Side-chain replacements in an antibody Fv against a bacterial response regulatory domain

The surface covered by the antibody ran from one helix of the target, across exposed strand residues, to a second helix, and mixed charged and polar side chains with a small hydrophobic patch. The target was a bacterial response regulatory domain-containing protein. All structures and binding outcomes here were computed predictions, and none was measured.

Target sequence: MPLFNVMVIDDEIDFMETIVNRLQKRNLKAVGVGSGEEALKLIDQESFDVILLDIKMPGGMDGIETLREIKRRQPLAEVILLTGHASVETSIEGMKLGAFDYLLKPMKFEEVLIKMAAAFEKKALHEGKICGAKIQELRRPGDR

Starting design: VH: QVQLQESGPGLVKPSETLSLTCTVSGFSISNYFWHWVRQAPGKGLEWLGVIYDDGETYYNTPFTSRLTISVDTSKNQFSLKLSSVTAADTAVYYCARQTNPYFEHWGQGTLVTVSS VL: EIVLTQSPDFQSVTPKEKVTITCRASQSVYILLHWYQQKPDQSPKLLIKHIPLLQSGIPSRFSGSGSGTDFTLTINSLEAEDAATYYCQQNYNDPATFGQGTKLEIK

Folding the sequences together gives this model.
């Protein structure tokens, strides 16, 4: 397990790509997809440590369906839900299905990093790993 | 629609500096990483270097002493300078945008010939 | 530096045949392995990204597979327009690197 692996799942392609590029600048192995179907193809291919998942994806699989399949196939993957507008029912359902936390859009990249750092800490403890340098890199203030 | 277009002199004399500009249209140059890739006639693709969204660069090892990549955000352009060229630098030069992280958008390429 | 080695360098193929091109990485590149098609006098065109994901607008006869260090591009029923040079590419580490290329010609 060389590095923390991240997937960003969001049908808003420019937003997803911006997040992916910024995560890669922080030496995270981040990739992005625009649909739940594409996400599951990658889940079948390799393991992921943290997944940012948009709740509202029009068409095919919605965010809750995608979350359910992710947790079934990779139960140790930590999922952070992204929502464009808070929905108590959707957020409650996601948390019951094992999502780590959620973020409201619009959000600052620093907020994303804070939640991801917390998710990495949880995953490292479950796997018996301590990756303090990586976690502190995510928490570094005022970058860029 | 994102478009990239290389421009610059097609002929450069040995020992001089090769200078190219990539003009980006349909998209802001910010928040993405911008690459130069070249291809000598009949040969494969050779990655030259990247400029990141914060202005930092990374150059392929053979080029670290000769290559400069820069960006001009006001013109939505990024540029290549390769100093002390020889005939071995004759190639088609491509600019490309890094996306997620693959090269989805490429320029059309411009041939630069190094000849006396 | 991660070296990508493609096989074969060249292949002469008949339309409708299944074609397989391999790419071997000198170390694991995770899922960050992509395939490009390049026709004469054209820029490279992204075909396959992140190993199995087909780029929008690319025909379904193209597929990618593999893991770790061994990857395959497959063309299930070759069309005449598929005559081109194919490159694998990794973005796992800088510098980004390409395979040396595989040229397909139609018989």
């Amino acid at each position: 397990m060389p590095l923390f692996n991240v997937m960003v799942i969001d049908d808003e392609i420019d937003f997803m790509e911006t997040i992916v590029n910024r995560l890669q600048k922080r030496n995270l192995k981040a990739v992005g997809v625009g649909s739940g179907e594409e996400a599951l193809k990658l889940i079948d291919q390799e393991s992921f440590d943290v997944i940012l998942l948009d709740i509202k994806m029009p068409g095919g699989m919605d965010g809750i369906e995608t979350l359910r399949e992710i947790k079934r196939r990779q139960p140790l993957a930590e999922v952070i839900l992204l929502t464009g507008h808070a929905s108590v029912e959707t957020s409650i359902e996601g948390m019951k299905l094992g999502a780590f936390d959620y973020l409201l859009k619009p959000m600052k990249f620093e907020e994303v990093l804070i939640k991801m750092a917390a998710a990495f800490e949880k995953k490292a403890l479950h796997e018996g790993k301590i990756c303090g340098a990586k976690i502190q890199e995510l928490r570094r203030p005022g970058d860029r | 629609q994102v478009q990239l277009q290389e421009s610059g002199p097609g002929l450069v004399k040995p020992s001089e500096t090769l200078s190219l500009t990539c003009t980006v249209s349909g998209f802001s140059i910010s928040n993405y990483f911008w690459h130069w890739v070249r291809q000598a006639p009949g040969k494969g693709l050779e990655w030259l270097g990247v400029i990141y969204d914060d202005g930092e660069t990374y150059y392929n090892t053979p080029f670290t002493s000769r290559l400069t990549i820069s960006v001009d955000t006001s013109k939505n352009q990024f540029s290549l300078k390769l100093s002390s060229v020889t005939a071995a630098d004759t190639a088609v030069y491509y600019c490309a945008r890094q996306t997620n992280p693959y090269f989805e958008h490429w320029g059309q390429g411009t041939l630069v010939t190094v000849s006396s | 530096e991660i070296v990508l080695t493609q096989s074969p360098d060249f292949q002469s193929v008949t339309p409708k045949e299944k074609v397989t091109i391999t790419c071997r990485a000198s170390q694991s590149v995770y899922i960050l392995l992509h395939w490009y098609q390049q026709k004469p006098d054209q820029s490279p065109k992204l075909l396959i990204k992140h190993i199995p994901l087909l780029q929008s607008g690319i025909p379904s006869r193209f597929s990618g597979s593999g893991s770790g260090t061994d990857f395959t591009l497959t063309i299930n029923s070759l069309e005449a327009e598929d005559a081109a040079t194919y490159y694998c590419q990794q973005n796992y580490n800088d510098p980004a690197t390409f395979g040396q290329g595989t040229k397909l010609e139609i018989k």

HC and LC mark the antibody's heavy and light chains, and residues without either prefix belong to the target. Numbering is sequential along each chain and follows no antibody scheme. Each candidate carried one replacement made on the current lead, the best design up to that point.

The first candidate was LC Y92W, in CDR-L3. Relative to the starting design, its predicted affinity was sharply lowered. The tyrosine had rested against target L3 and K29, with a backbone hydrogen bond to K29. Tryptophan kept the K29 interactions and lost L3. That was a modest change for so large a drop, and the bulkier ring may have fitted poorly.

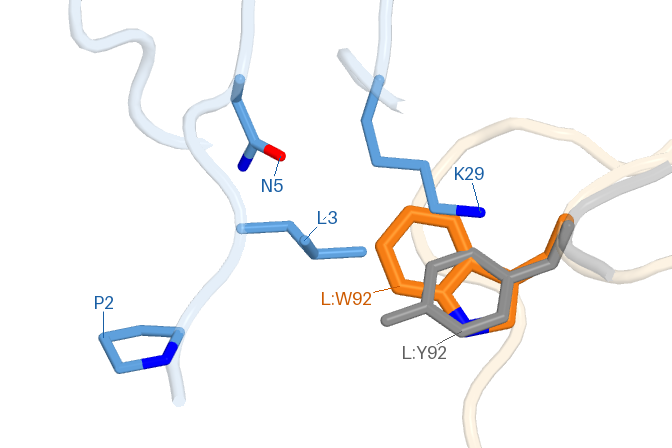
LC Y92W, with the old side chain in gray, the new one in orange, and target P2, L3, N5 and K29 in blue. These views use one predicted model apiece and draw its polar contacts as dashes; the text counts only contacts that most of the models share.

What HC Y52G produced in CDR-H2 was essentially unaltered predicted binding. The tyrosine had lain against K25, whereas glycine made no lasting contact, and the salt bridge from HC D54 to K25 also disappeared. These interactions apparently contributed little on balance. The replacement was not kept.

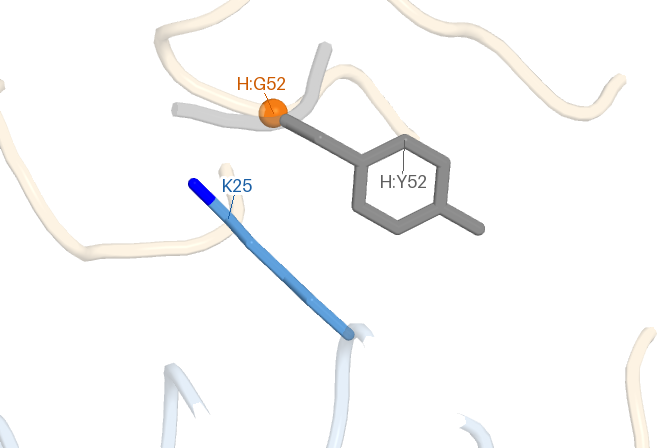
HC Y52G beside target K25.

The model suggested that LC I51L, in CDR-L2, left affinity lower than before. Isoleucine had packed against Q45, which leucine only grazed. The two are equal in size and similarly hydrophobic, so the position of the branch probably decided how well each met this helix.

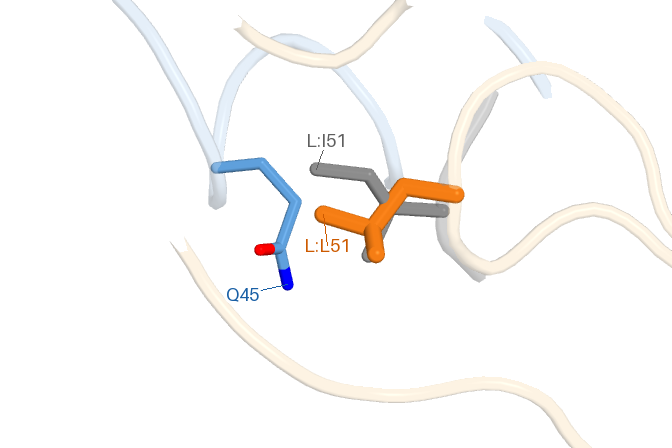
LC I51L beside target Q45.

LC Y30D, in CDR-L1, was expected to weaken the complex. Tyrosine had hydrogen bonded to N5 and lain across N5, K29 and E46. Aspartate still touched K29 and formed a salt bridge with it, but lost N5 and brought negative charge close to E46. Repulsion and reduced coverage probably outweighed both the bridge and a new contact between HC N100 and V31.

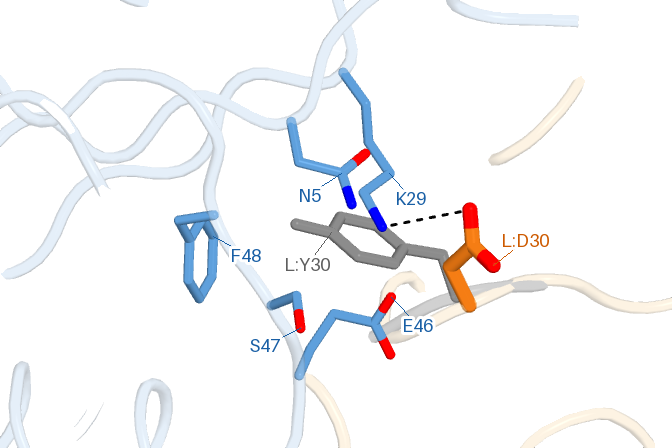
LC Y30D among target N5, K29, E46, S47 and F48.

Benchmarked against the current lead, the HC F33T candidate ranked lower for predicted binding. This CDR-H1 phenylalanine had covered N21 and K25, and threonine offered a hydrogen bond to N21 in exchange. Next door, HC Y32 lost both its hydrogen bond and its packing with E17, so part of the cost may have been indirect.

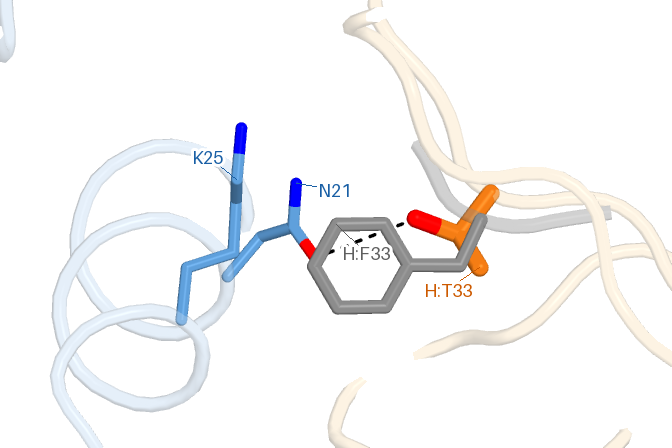
HC F33T with target N21 and K25.

Next came LC L53G, in CDR-L2. Its computed affinity fell far below that of the current lead. Leucine had sat against E38, K41 and L42, but the glycine candidate could not be placed reliably on the target, so its contacts were unknown. Loss of hydrophobic cover on the helix and a more flexible loop were both plausible causes.

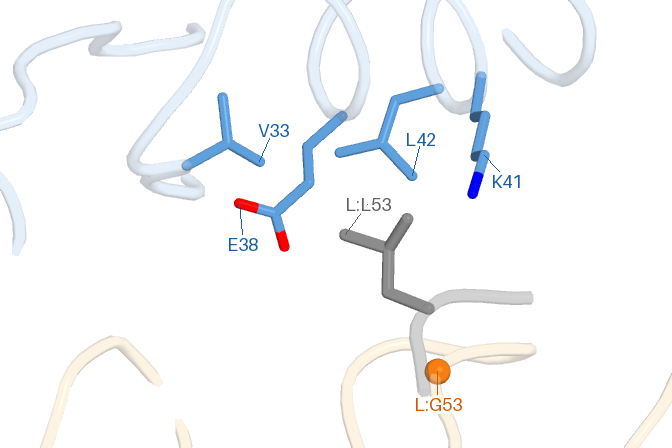
LC L53G with target V33, E38, K41 and L42.

What LC P52V produced, one position along the same loop, was tighter predicted binding. Proline had touched L42, while valine leaned on Q45, and LC I31 lost its contacts with V31 and F48. These shifts did not clearly explain the gain, although removing proline's backbone constraint may have let the loop settle better. This candidate became the current lead, and LC V52 was carried forward.

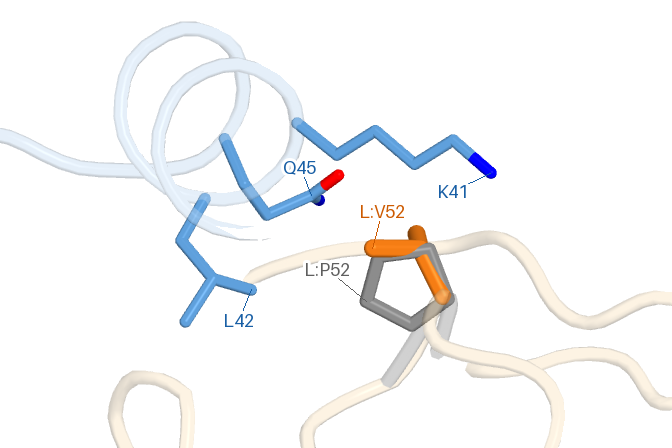
LC P52V with target K41, L42 and Q45.

The model suggested that LC Y92E left affinity about where it was. In the current lead, the tyrosine hydrogen bonded to the backbone of M1 and met K29 through packing and a backbone hydrogen bond. Glutamate traded these for a salt bridge with K29. Elsewhere, LC Y30 lost its hydrogen bond to N5, and LC I31 left L42 while regaining V31 and F48. Gains and losses seemed to cancel, and the lead was unchanged.

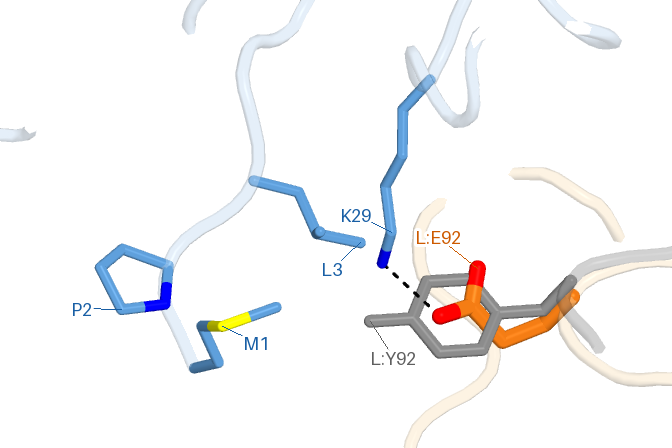
LC Y92E with target M1, P2, L3 and K29.

LC Y92R was expected to loosen the complex. Arginine gave up the tyrosine's interactions with M1 and K29 and put a positive charge beside that lysine. LC Y30 again lost its bond to N5, and LC I31 regained V31. Since glutamate had been tolerated with similar side effects, repulsion from K29 was the likeliest explanation.

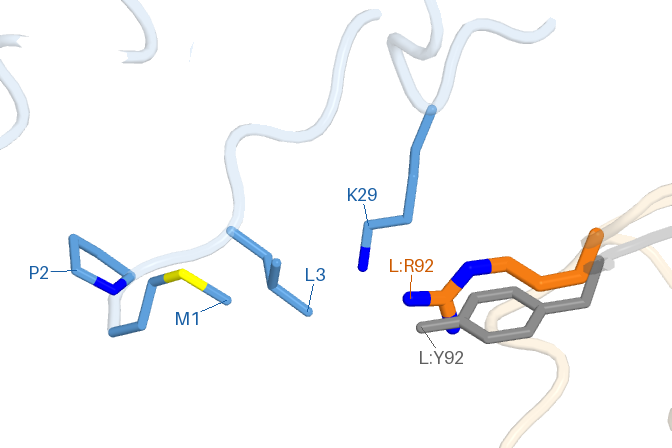
LC Y92R with target M1, P2, L3 and K29.

Set against the current lead, the HC Y32N candidate ranked lower for modelled binding. This CDR-H1 tyrosine had both packed against E17 and hydrogen bonded to it. Asparagine merely brushed N21. Although it can donate a hydrogen bond, it was apparently too short to reach the glutamate.

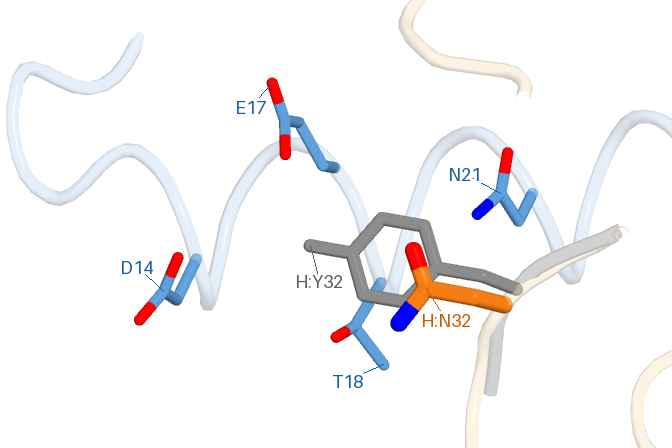
HC Y32N with target D14, E17, T18 and N21.

The next replacement was HC Q98T, in CDR-H3. Relative to the current lead, predicted affinity was lowered. Glutamine had hydrogen bonded to Q24, whereas threonine made only glancing contact with N21. HC N100 picked up V31, but this did not appear to make up for losing a polar group long enough to reach Q24.

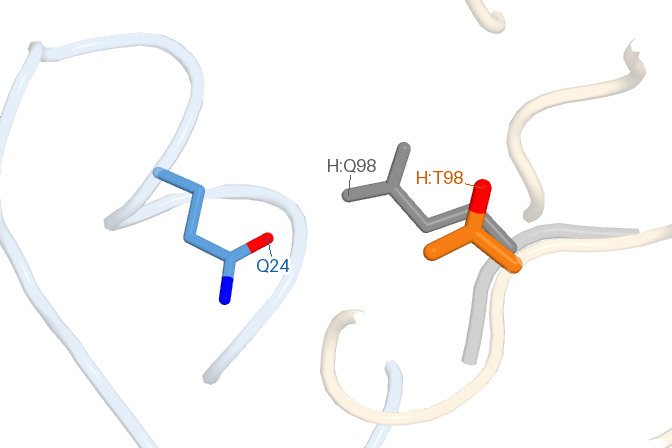
HC Q98T beside target Q24.

What HC F33Q produced was little change in computed binding. Like threonine earlier, glutamine exchanged the ring's contacts with N21 and K25 for a hydrogen bond to N21, but this time HC Y32 kept its hold on E17. The comparison, though made across different leads, suggested that the ring was dispensable if its neighbour stayed undisturbed. The lead retained phenylalanine.

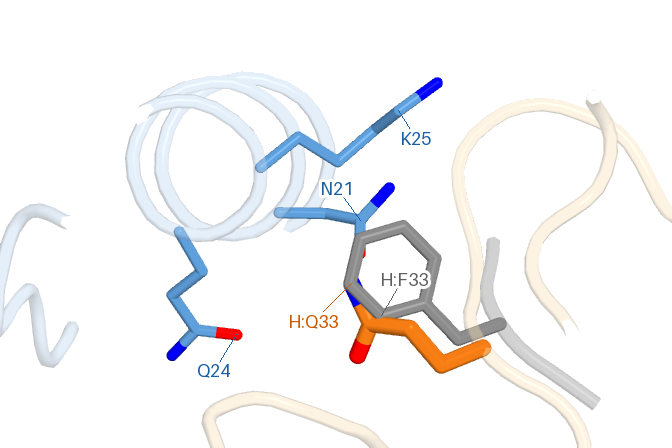
HC F33Q with target N21, Q24 and K25.

According to the model, HC Y32L left affinity much lower than before. Leucine still lay against E17 but could not supply the tyrosine's hydrogen bond, and HC N31 lost its backbone hydrogen bond to N21. Covering a carboxylate with a nonpolar group and giving it no polar partner is generally costly, which may have compounded the loss of those bonds. Renewed contact between LC I31 and V31 did not compensate.

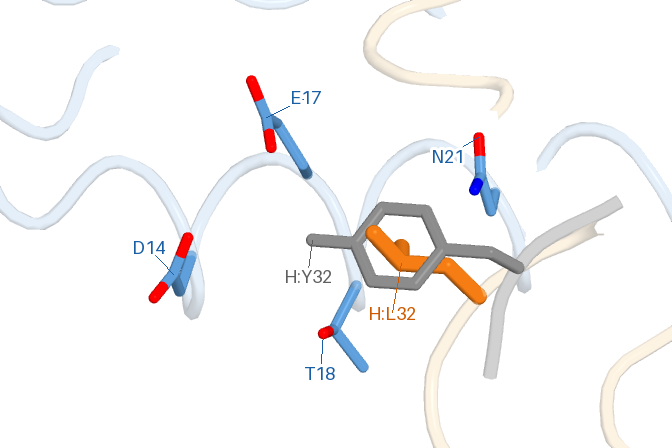
HC Y32L with target D14, E17, T18 and N21.

LC K49H, in the framework just before CDR-L2, was expected to weaken the complex. Neither lysine nor histidine touched the target consistently. LC I31 regained V31 and F48, while HC N31 lost its backbone bond to N21. Direct contacts did not explain the result, and an indirect effect on loop position or on attraction to acidic target residues remained a guess.

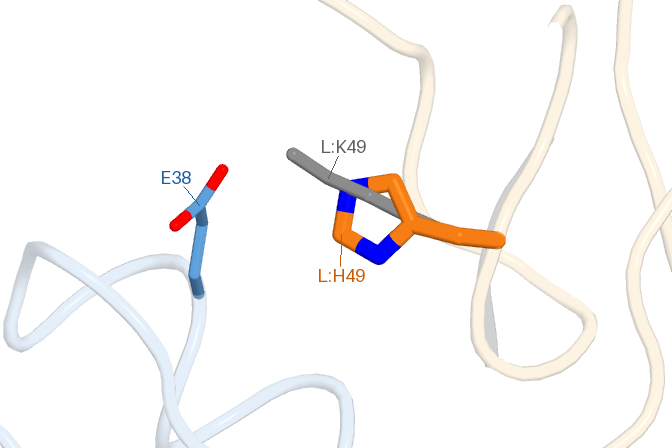
LC K49H with target E38.

Benchmarked against the current lead, the LC Y92D candidate ranked higher for predicted binding. Aspartate replaced the tyrosine's interactions with M1 and K29 with a salt bridge to K29, and LC I31 regained V31 without giving up L42. Glutamate had formed the same bridge for no net benefit, so the shorter acid probably paired with the lysine at less cost to its surroundings. This candidate became the current lead.

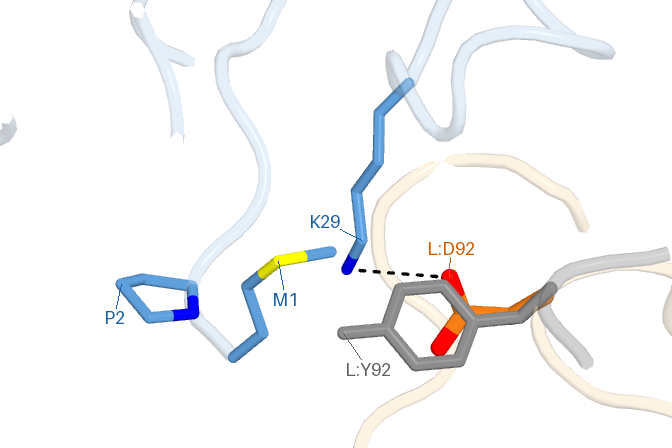
LC Y92D with target M1, P2 and K29.

HC Y32H was then made on that lead. Predicted affinity was lowered. Histidine formed a hydrogen bond to N21 in place of the tyrosine's bond and packing with E17. A polar aromatic ring was evidently not enough, probably because it lacked the reach of the tyrosine hydroxyl, and the replacement was dropped.

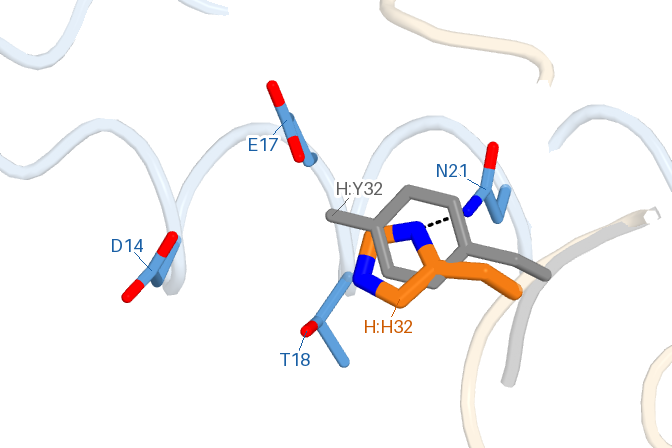
HC Y32H with target D14, E17, T18 and N21.

The best design overall carried LC P52V and LC Y92D. It ranked far above the starting design for predicted binding, and its interface was modelled with confidence.

Final design: VH: QVQLQESGPGLVKPSETLSLTCTVSGFSISNYFWHWVRQAPGKGLEWLGVIYDDGETYYNTPFTSRLTISVDTSKNQFSLKLSSVTAADTAVYYCARQTNPYFEHWGQGTLVTVSS VL: EIVLTQSPDFQSVTPKEKVTITCRASQSVYILLHWYQQKPDQSPKLLIKHIVLLQSGIPSRFSGSGSGTDFTLTINSLEAEDAATYYCQQNDNDPATFGQGTKLEIK

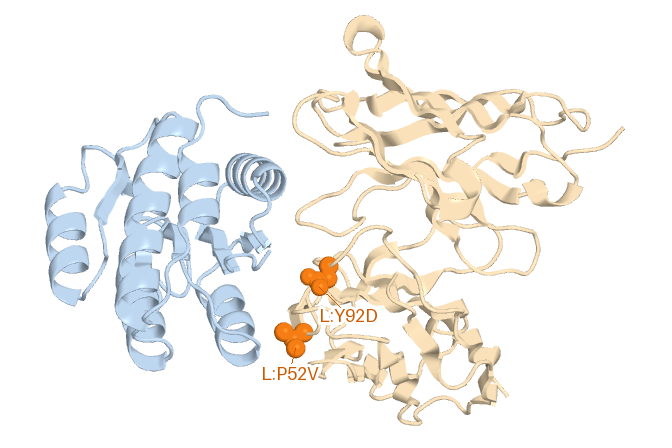
The whole final complex, with the target in pale blue, the antibody in pale orange, and the side chains from LC P52V and LC Y92D as orange spheres.

On the helix bearing E17, N21 and Q24, the predictions favored polar side chains with enough reach: tyrosine at HC 32 for E17 and glutamine at HC 98 for Q24. Asparagine, leucine and histidine all fell short at HC 32, as did threonine at HC 98. HC R97 also paired with E17, and HC N100 bonded to the backbone of G32, though neither was varied. The region around K25 was more forgiving, since HC 52 tolerated glycine and HC 33 tolerated glutamine, although not threonine.

Around V31, L42 and Q45, the predictions favored branched hydrophobic residues, namely isoleucine at LC 51, valine at LC 52 and leucine at LC 53, alongside the unvaried LC I31 and LC H50. Shape appeared to matter at LC 51, and glycine at LC 53 was especially costly. Lysine was preferred to histidine at LC 49 despite making no steady contact.

Opposite K29, the predictions favored a short acid at LC 92, with glutamate merely neutral and tryptophan and arginine best avoided. That preference did not extend to LC 30, where tyrosine did better than an aspartate lying close to E46. Overall, they favored charge pairing where no like charge sat alongside, with the hydrophobic cover and the hydrogen bonds to E17 and Q24 left intact.